The target is a predicted kinase from Betaproteobacteria, or possibly one domain of it. Its binding site comprises a strand near the C-terminus, the loop that follows, and neighbouring helices.

Target sequence: MHERHINPDHYLQTSTGRVFTKERQLAAWDRVYEDLEAALRRRSSTPMQLYLVMGVQGSGKTTWIRRNIAALPGAVFLDAALPAARHRARALDIARRCGVEATTVWINTPLEIALARNASRPADERVPEEAMRSVFSLLEAPTVSEGFVRVVEILDNGVSKGL

Starting minibinder, 74 residues: QFTFDFYFKLEGIEKLIRITVARPSSESRRAAFRRALEEALAQFRLSIGADYDYTYDADDDGRVIVDVTPRASQ

Predicted structure:
Amino acid sequence: MHERHINPDHYLQTSTGRVFTKERQLAAWDRVYEDLEAALRRRSSTPMQLYLVMGVQGSGKTTWIRRNIAALPGAVFLDAALPAARHRARALDIARRCGVEATTVWINTPLEIALARNASRPADERVPEEAMRSVFSLLEAPTVSEGFVRVVEILDNGVSKGL
Amino acid sequence: QFTFDFYFKLEGIEKLIRITVARPSSESRRAAFRRALEEALAQFRLSIGADYDYTYDADDDGRVIVDVTPRASQ
């Protein structure tokens, strides 16, 4: 559900696949912030919450959201790398101005695992490895002092799921 | 703020879920722990895709060891 699952990549689609350019990414983020504010201001019988789901590309952010979205009916999810506090700040300001509590979920996947997952994506969805390494090098652990009521760190050490 | 480390142990699976909670002025550590535990248990259930039984114990360093027992299907 796009209304509750916001991802800048959703605005990069063309008739022949996703196209990644700097200008398109900047425009995509303007749309993200517009849609985020609209989603958080929507009237709902369930208390609104914001989940910033962060981590390097290929870390499993979208999978986490898909598994959790039904269990969190009042939540809006921002799905993006968001490596440093400066990248998270505008979404947090929007949540604060809307009176909505924000939680961050840091999918802390080792870089080599994320690289392998990215390589298995469709070609038009792959992120260049150099960009992933750059994002990974910028990671700052999120803190409650940024404005989150809760920080959830999930350490994915590459162990396969049981069952 | 309070930080809780939940180490989930299931045969062949070991996973850390760390939860940091901003401390409201009136919330006790025990109340924050209960909320963090509920969150960590839910996240682990989703990561394995199955319900489970569990026991837990905190060590002297404040780490929480969660011993997981899978439930029989259905």

All structures and binding outcomes here are computed, not measured.

The binder's second strand pairs with the target through backbone hydrogen bonds to Val149, Val151, Glu153 and Leu155, while its helix reaches the target's Trp64 and Asn68. Each variant mutates the working design, the best binder so far, and is compared with it.

## Variant 1

Is K15Y/R18M predicted to gain affinity?

Result: No, predicted affinity falls sharply. On the pairing strand, Lys15 only grazes the target, but Arg18 forms a salt bridge with target Glu153, which neutral methionine cannot replace. That may contribute, although the variant has no reliable bound structure to inspect.

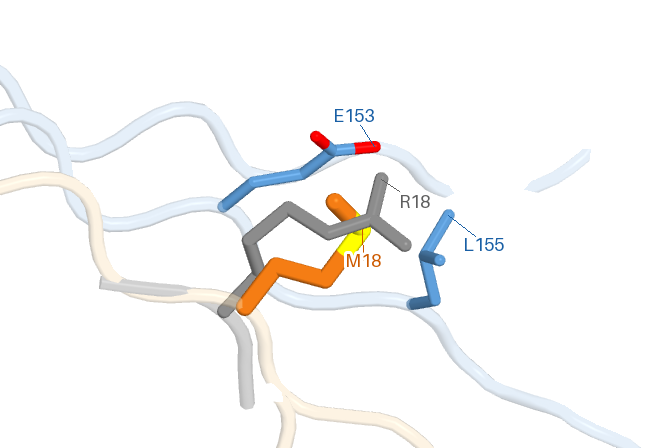
R18M beside target Glu153 and Leu155, with the old side chain gray, the new one orange and target residues blue. Here and below, any dashes link polar atoms that lie close in one sampled model; the text counts only contacts that most of the models share.

## Variant 2

Does E11L/K15I/E27L leave modelled binding intact?

Result: No, modelled binding is severely impaired. Binder loop positions 11 and 27 make no lasting target contact before or after, and Ile15 just brushes target Leu155 and Asp156. Three charged residues become hydrophobic, but the contacts do not explain the loss.

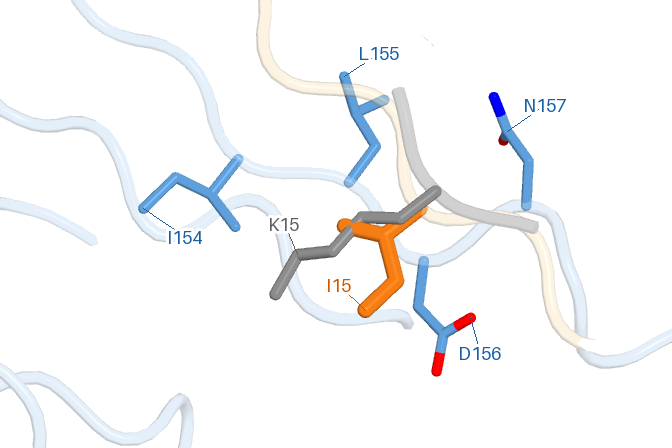
K15I near target Ile154, Leu155 and Asp156.

## Variant 3

Is A22D/E39S expected to increase affinity for the target?

Result: No; a large decrease is expected. Binder Ala22, just past the pairing strand, nestles against target Val144 and Val149, while helix residue Glu39 pairs with target Arg150. The variant cannot be placed with confidence. Putting a charge against valines, removing the salt bridge, or both could be responsible.

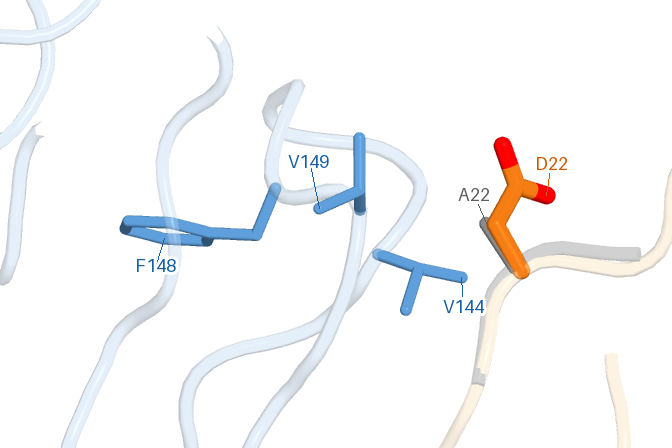
A22D beside target Val144, Phe148 and Val149.

## Variant 4

Does E14D/I19L bring a computed gain in affinity?

Result: No, computed affinity drops steeply. On the pairing strand, the shorter Asp14 loses a faint contact with target Asn157. Leu19 still touches target Val152 but, unlike isoleucine, no longer rests against Arg150. Both mutations are conservative, which suggests that reach or shape matters here.

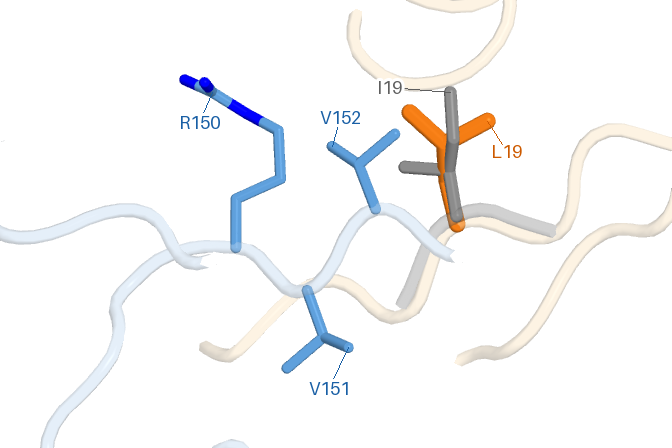
I19L beside target Arg150, Val151 and Val152.

## Variant 5

Is binding predicted to survive T20D/A50Y?

Result: No, predicted binding suffers greatly. Binder Thr20 shares a backbone hydrogen bond with target Val151, whereas loop residue Ala50 has no stable partner. No dependable complex emerges. Aspartate suits strands less well than branched threonine and may disturb the pairing, though its effect is not isolated.

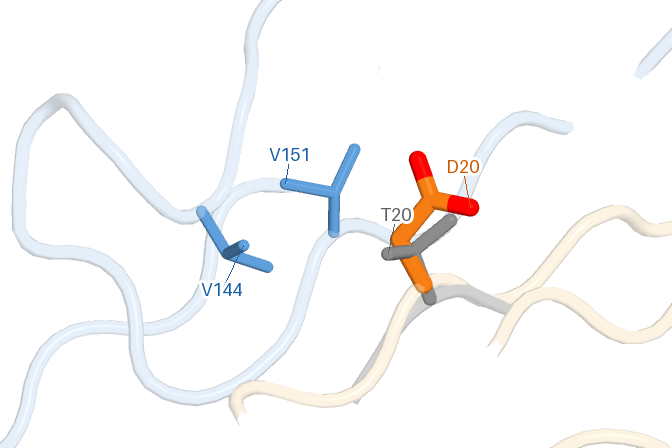
T20D near target Val144 and Val151.

## Variant 6

Should we expect Q43S to raise affinity?

Result: No; a decrease is expected. From the binder's helix, Gln43 hydrogen-bonds to target Trp64 and Asn68 and lies against the tryptophan. Serine only skims them, probably because it is too short. The salt bridge from binder Glu39 to target Arg150 also disappears.

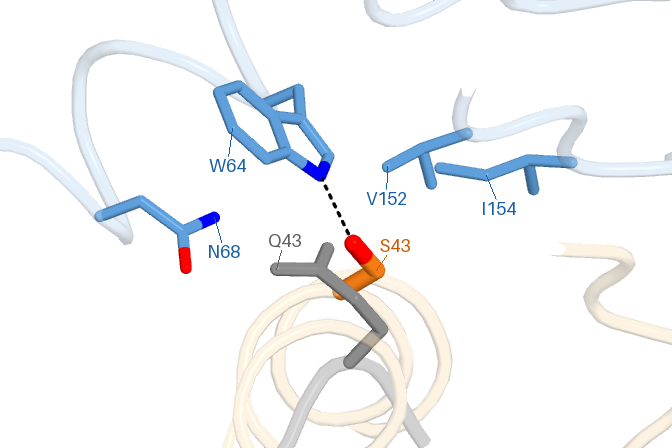
Q43S among target Trp64, Asn68, Val152 and Ile154.

## Variant 7

Is T20W/Q43Y a predicted gain-of-affinity pair?

Result: No, it greatly reduces predicted affinity. Binder Thr20 pairs with target Val151, and binder Gln43 bonds to target Trp64 and Asn68. With large aromatic rings at both positions, the binding arrangement becomes uncertain. Crowding at either is plausible.

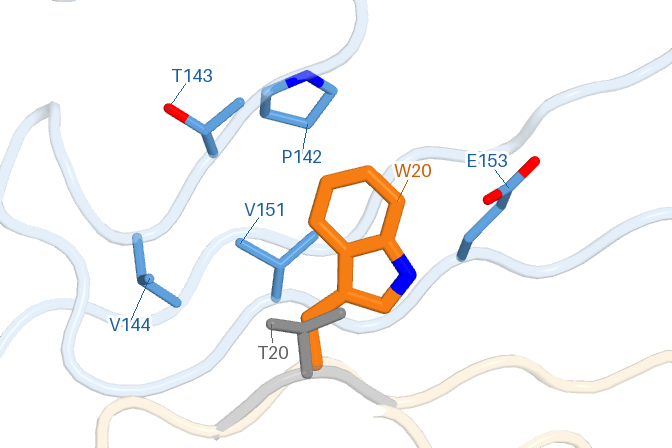
T20W near target Val144, Val151 and Glu153.

## Variant 8

Does I13T/R18E preserve computed binding?

Result: No, computed binding is far weaker. Binder Ile13 leans on target Lys161, and binder Arg18 pairs with target Glu153. The variant finds no convincing placement. Glutamate at 18 would face another negative charge, a likely penalty, although the smaller Thr13 may also contribute.

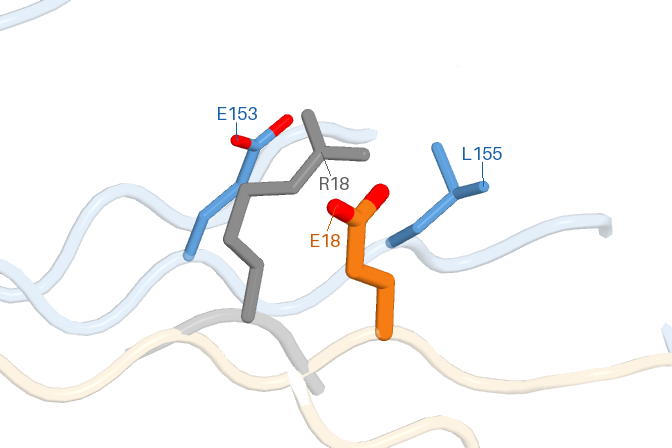
R18E beside target Glu153 and Leu155, with the variant overlaid on the working design's pose.

## Variant 9

Is K15T expected to strengthen binding?

Result: No; weaker binding is expected. Binder Lys15 lightly touches target Ile154 and Leu155, and threonine keeps only the latter contact. So small a difference offers little explanation.

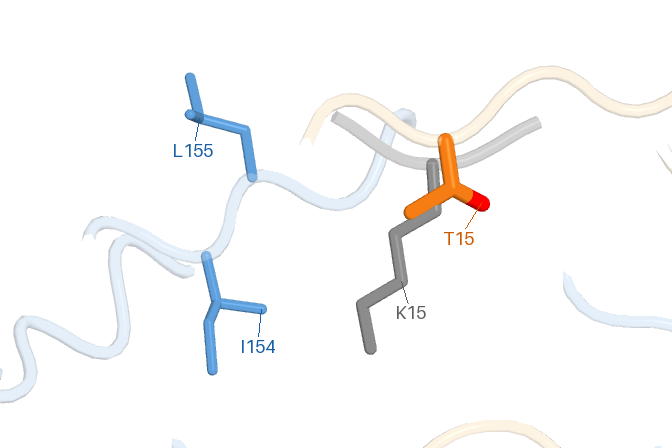
K15T beside target Ile154 and Leu155.

## Variant 10

Is I65R modelled as a gain-of-affinity mutation?

Result: No, modelled affinity is about the same. On the binder's fourth strand, neither isoleucine nor arginine consistently reaches the target, which probably explains the tolerance. The starting sequence remains the working design.

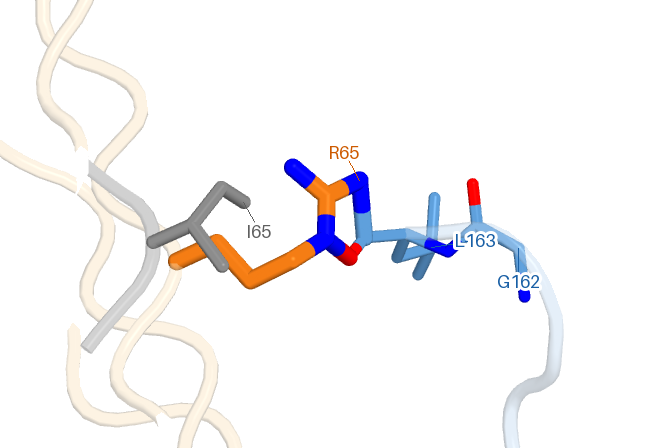
I65R with target Gly162 and Leu163.

## Variant 11

Does Q1G/V21L leave predicted binding intact?

Result: Yes, and predicted binding improves. At the binder's N-terminus, glycine gives up glutamine's contact with target Val144. On the pairing strand, Leu21 lies against target Arg150, as valine does. Leucine may cover the arginine's hydrocarbon stem better, but neither mutation is tested alone. Both enter the working design.

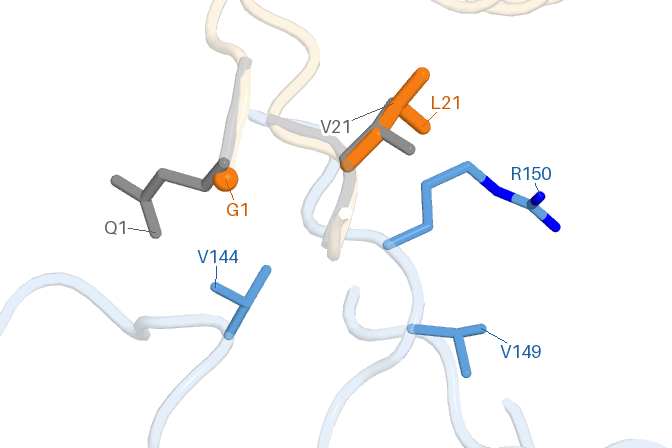
V21L and Q1G with target Val144, Val149 and Arg150.

## Variant 12

Is L10M/R18Y expected to increase affinity?

Result: No; a steep decrease is expected. Position 10, on the binder's first strand, grazes target Leu163 either way. Tyr18 keeps the backbone bond to target Glu153 and adds packing against Leu155, but loses the salt bridge. The ring seems a poor substitute for arginine, though L10M could share the blame.

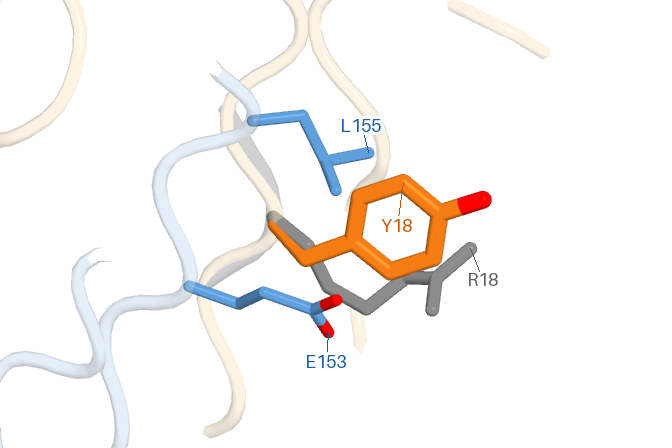
R18Y beside target Glu153 and Leu155.

## Variant 13

Is L10R/I13H/L21W computed to gain affinity?

Result: No, computed affinity falls. Binder Ile13 now rests against target Ser160, Lys161 and Leu163, whereas histidine merely brushes Gly158 and Val159. Binder Arg10 loses a faint touch on target Leu163, and Trp21 stays against target Arg150. A looser hold on the target's loop is one possible cause.

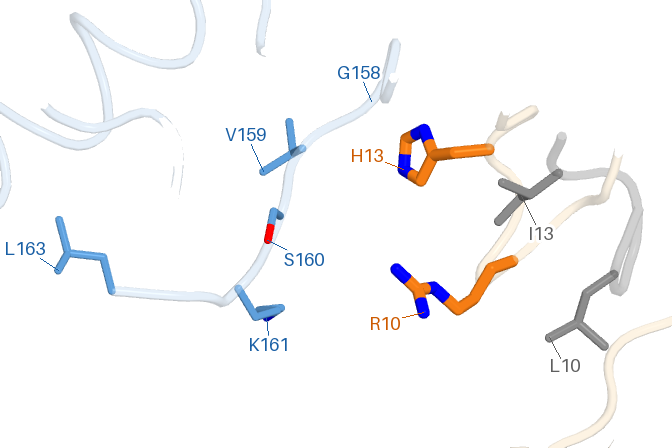
I13H and L10R by target Gly158, Val159, Ser160, Lys161 and Leu163.

## Variant 14

Does modelled binding hold up under I13E?

Result: Yes, and modelled binding strengthens. Glutamate sits against target Gly158 and hydrogen-bonds to the backbone of Val159 and Ser160, as well as the serine side chain. A carboxylate accepts bonds from amides and hydroxyls, which may suit this loop better than isoleucine's packing.

Elsewhere, binder Phe8 and Ile17 gain contact with target Leu163, and Ile17 with target Ile154. Binder Arg18 loses its salt bridge, and Gln43 its hold on target Trp64. I13E joins the working design.

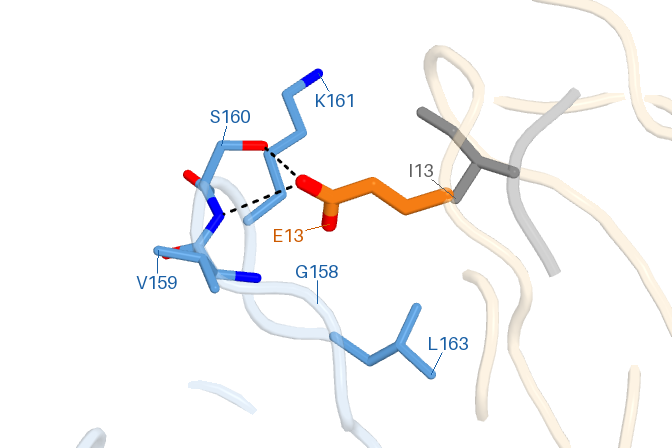
I13E by target Gly158, Val159 and Ser160.

## Variant 15

Should R18Y/L21F be expected to tighten binding?

Result: No; much weaker binding is expected. Binder Tyr18 keeps its backbone bond and lies against target Glu153 and Leu155, while Phe21 remains on target Arg150. Binder Glu13 loses its bond to target Val159, and Glu39 its packing on target Arg150. Tyr18 again accompanies a large loss, yet here there is no Arg18 salt bridge to break, so that cannot be the whole explanation.

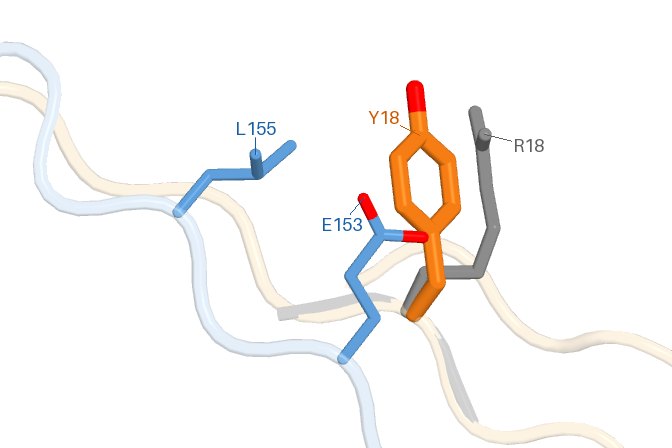
R18Y next to target Glu153 and Leu155.

## Variant 16

Is K15M/L46I/S47E a predicted gain-of-affinity combination?

Result: Yes, predicted affinity improves. Binder position 15 trades a salt bridge, present by now with target Asp156, for methionine's packing against target Ile154, Asp156 and Val159. On the helix, Ile46 lies against target Arg67 and Asn68, replacing leucine's backbone bond to Asn68 and contact with Leu72. Binder Glu47 forms a salt bridge with target Arg67, which serine scarcely reaches.

Binder Glu14 extends the backbone pairing to target Asn157, Arg18 regains its salt bridge, and Gln43 again bonds to target Trp64. However, binder Glu13 loses its bonds to the loop backbone, and Phe8 leaves target Leu163. Hydrophobic cover and charge pairing may both help, but the credit cannot be divided. All three mutations are carried forward.

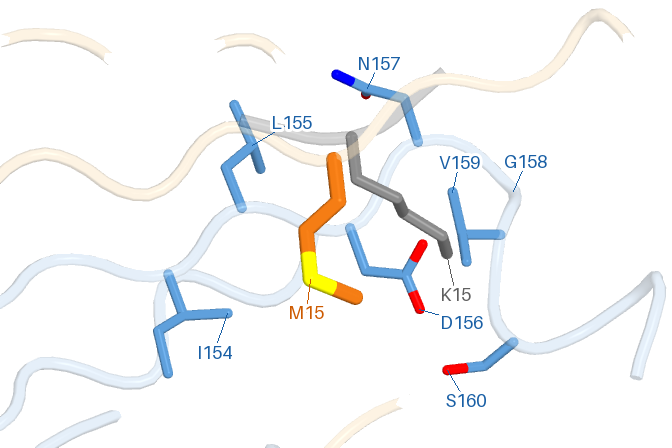
K15M among target Ile154, Asp156 and Val159.

## Variant 17

Does E47L leave computed binding intact?

Result: Yes, computed binding is essentially untouched. Leucine gives up the salt bridge with target Arg67, but makes a backbone hydrogen bond to it and touches target Ile154. These changes may offset each other. The working design keeps Glu47.

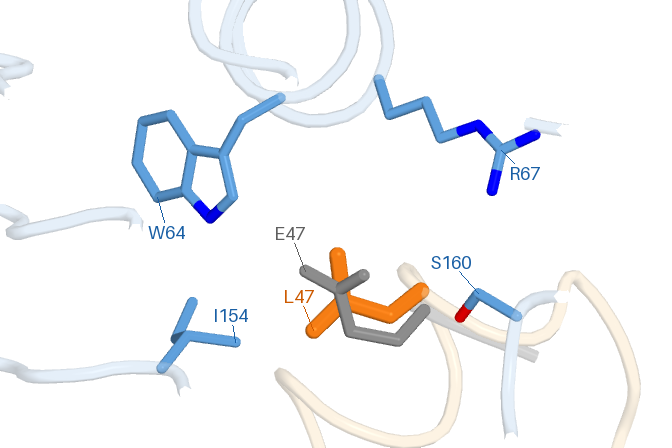
E47L near target Trp64, Arg67 and Ile154.

## Variant 18

Is L16I/T20Y expected to raise affinity?

Result: No; a large drop is expected. Both strand positions keep their backbone bonds. Ile16 adds packing against target Leu155, and Tyr20 rests on target Val151 and hydrogen-bonds to Glu153. Binder Glu39 stops packing against target Arg150, but the contacts, mostly gains, do not account for the outcome.

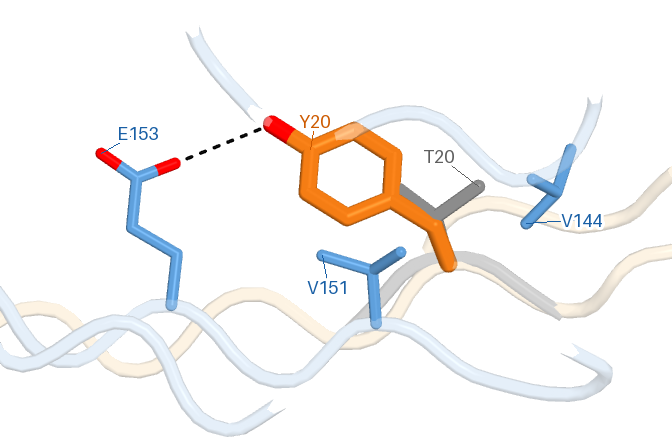
T20Y beside target Val144, Val151 and Glu153.

## What this target wants

The best design carries Q1G/I13E/K15M/V21L/L46I/S47E. It is predicted to bind far better than the start, with a confidently modelled interface.

Final sequence: GFTFDFYFKLEGEEMLIRITLARPSSESRRAAFRRALEEALAQFRIEIGADYDYTYDADDDGRVIVDVTPRASQ

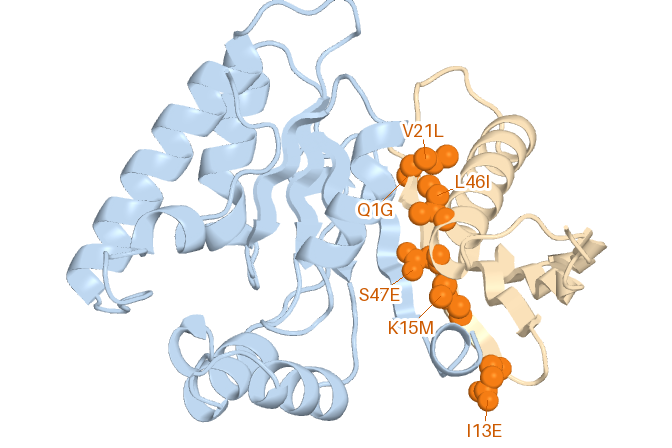
The final complex, with the target pale blue, the binder pale orange and side chains that differ from the start as orange spheres.

The predictions favor a strand pairing through the backbone of binder positions 14, 16, 18, 20 and 22. They favor Arg18 opposite target Glu153, compact Thr20, and small Ala22 against the target's valines. Every variant altering one of these three fares much worse, though always with another mutation present. Around target Arg150, they favor aliphatic side chains at binder positions 19 and 21 and an acid at 39.

Near the target's loop, the preferred binder residues are Glu13, the only gain isolated by a single mutation, and flexible, hydrophobic Met15. On the helix, position 43 appears to need glutamine's polar reach toward target Trp64. Binder Phe44, Ile46 and Ile48 supply packing, while 47 accepts either glutamate or leucine.

The predictions argue against acids at binder positions 18, 20 and 22, aromatic rings at 18, 20 and 21, and shortening Gln43, even where a replacement adds contacts.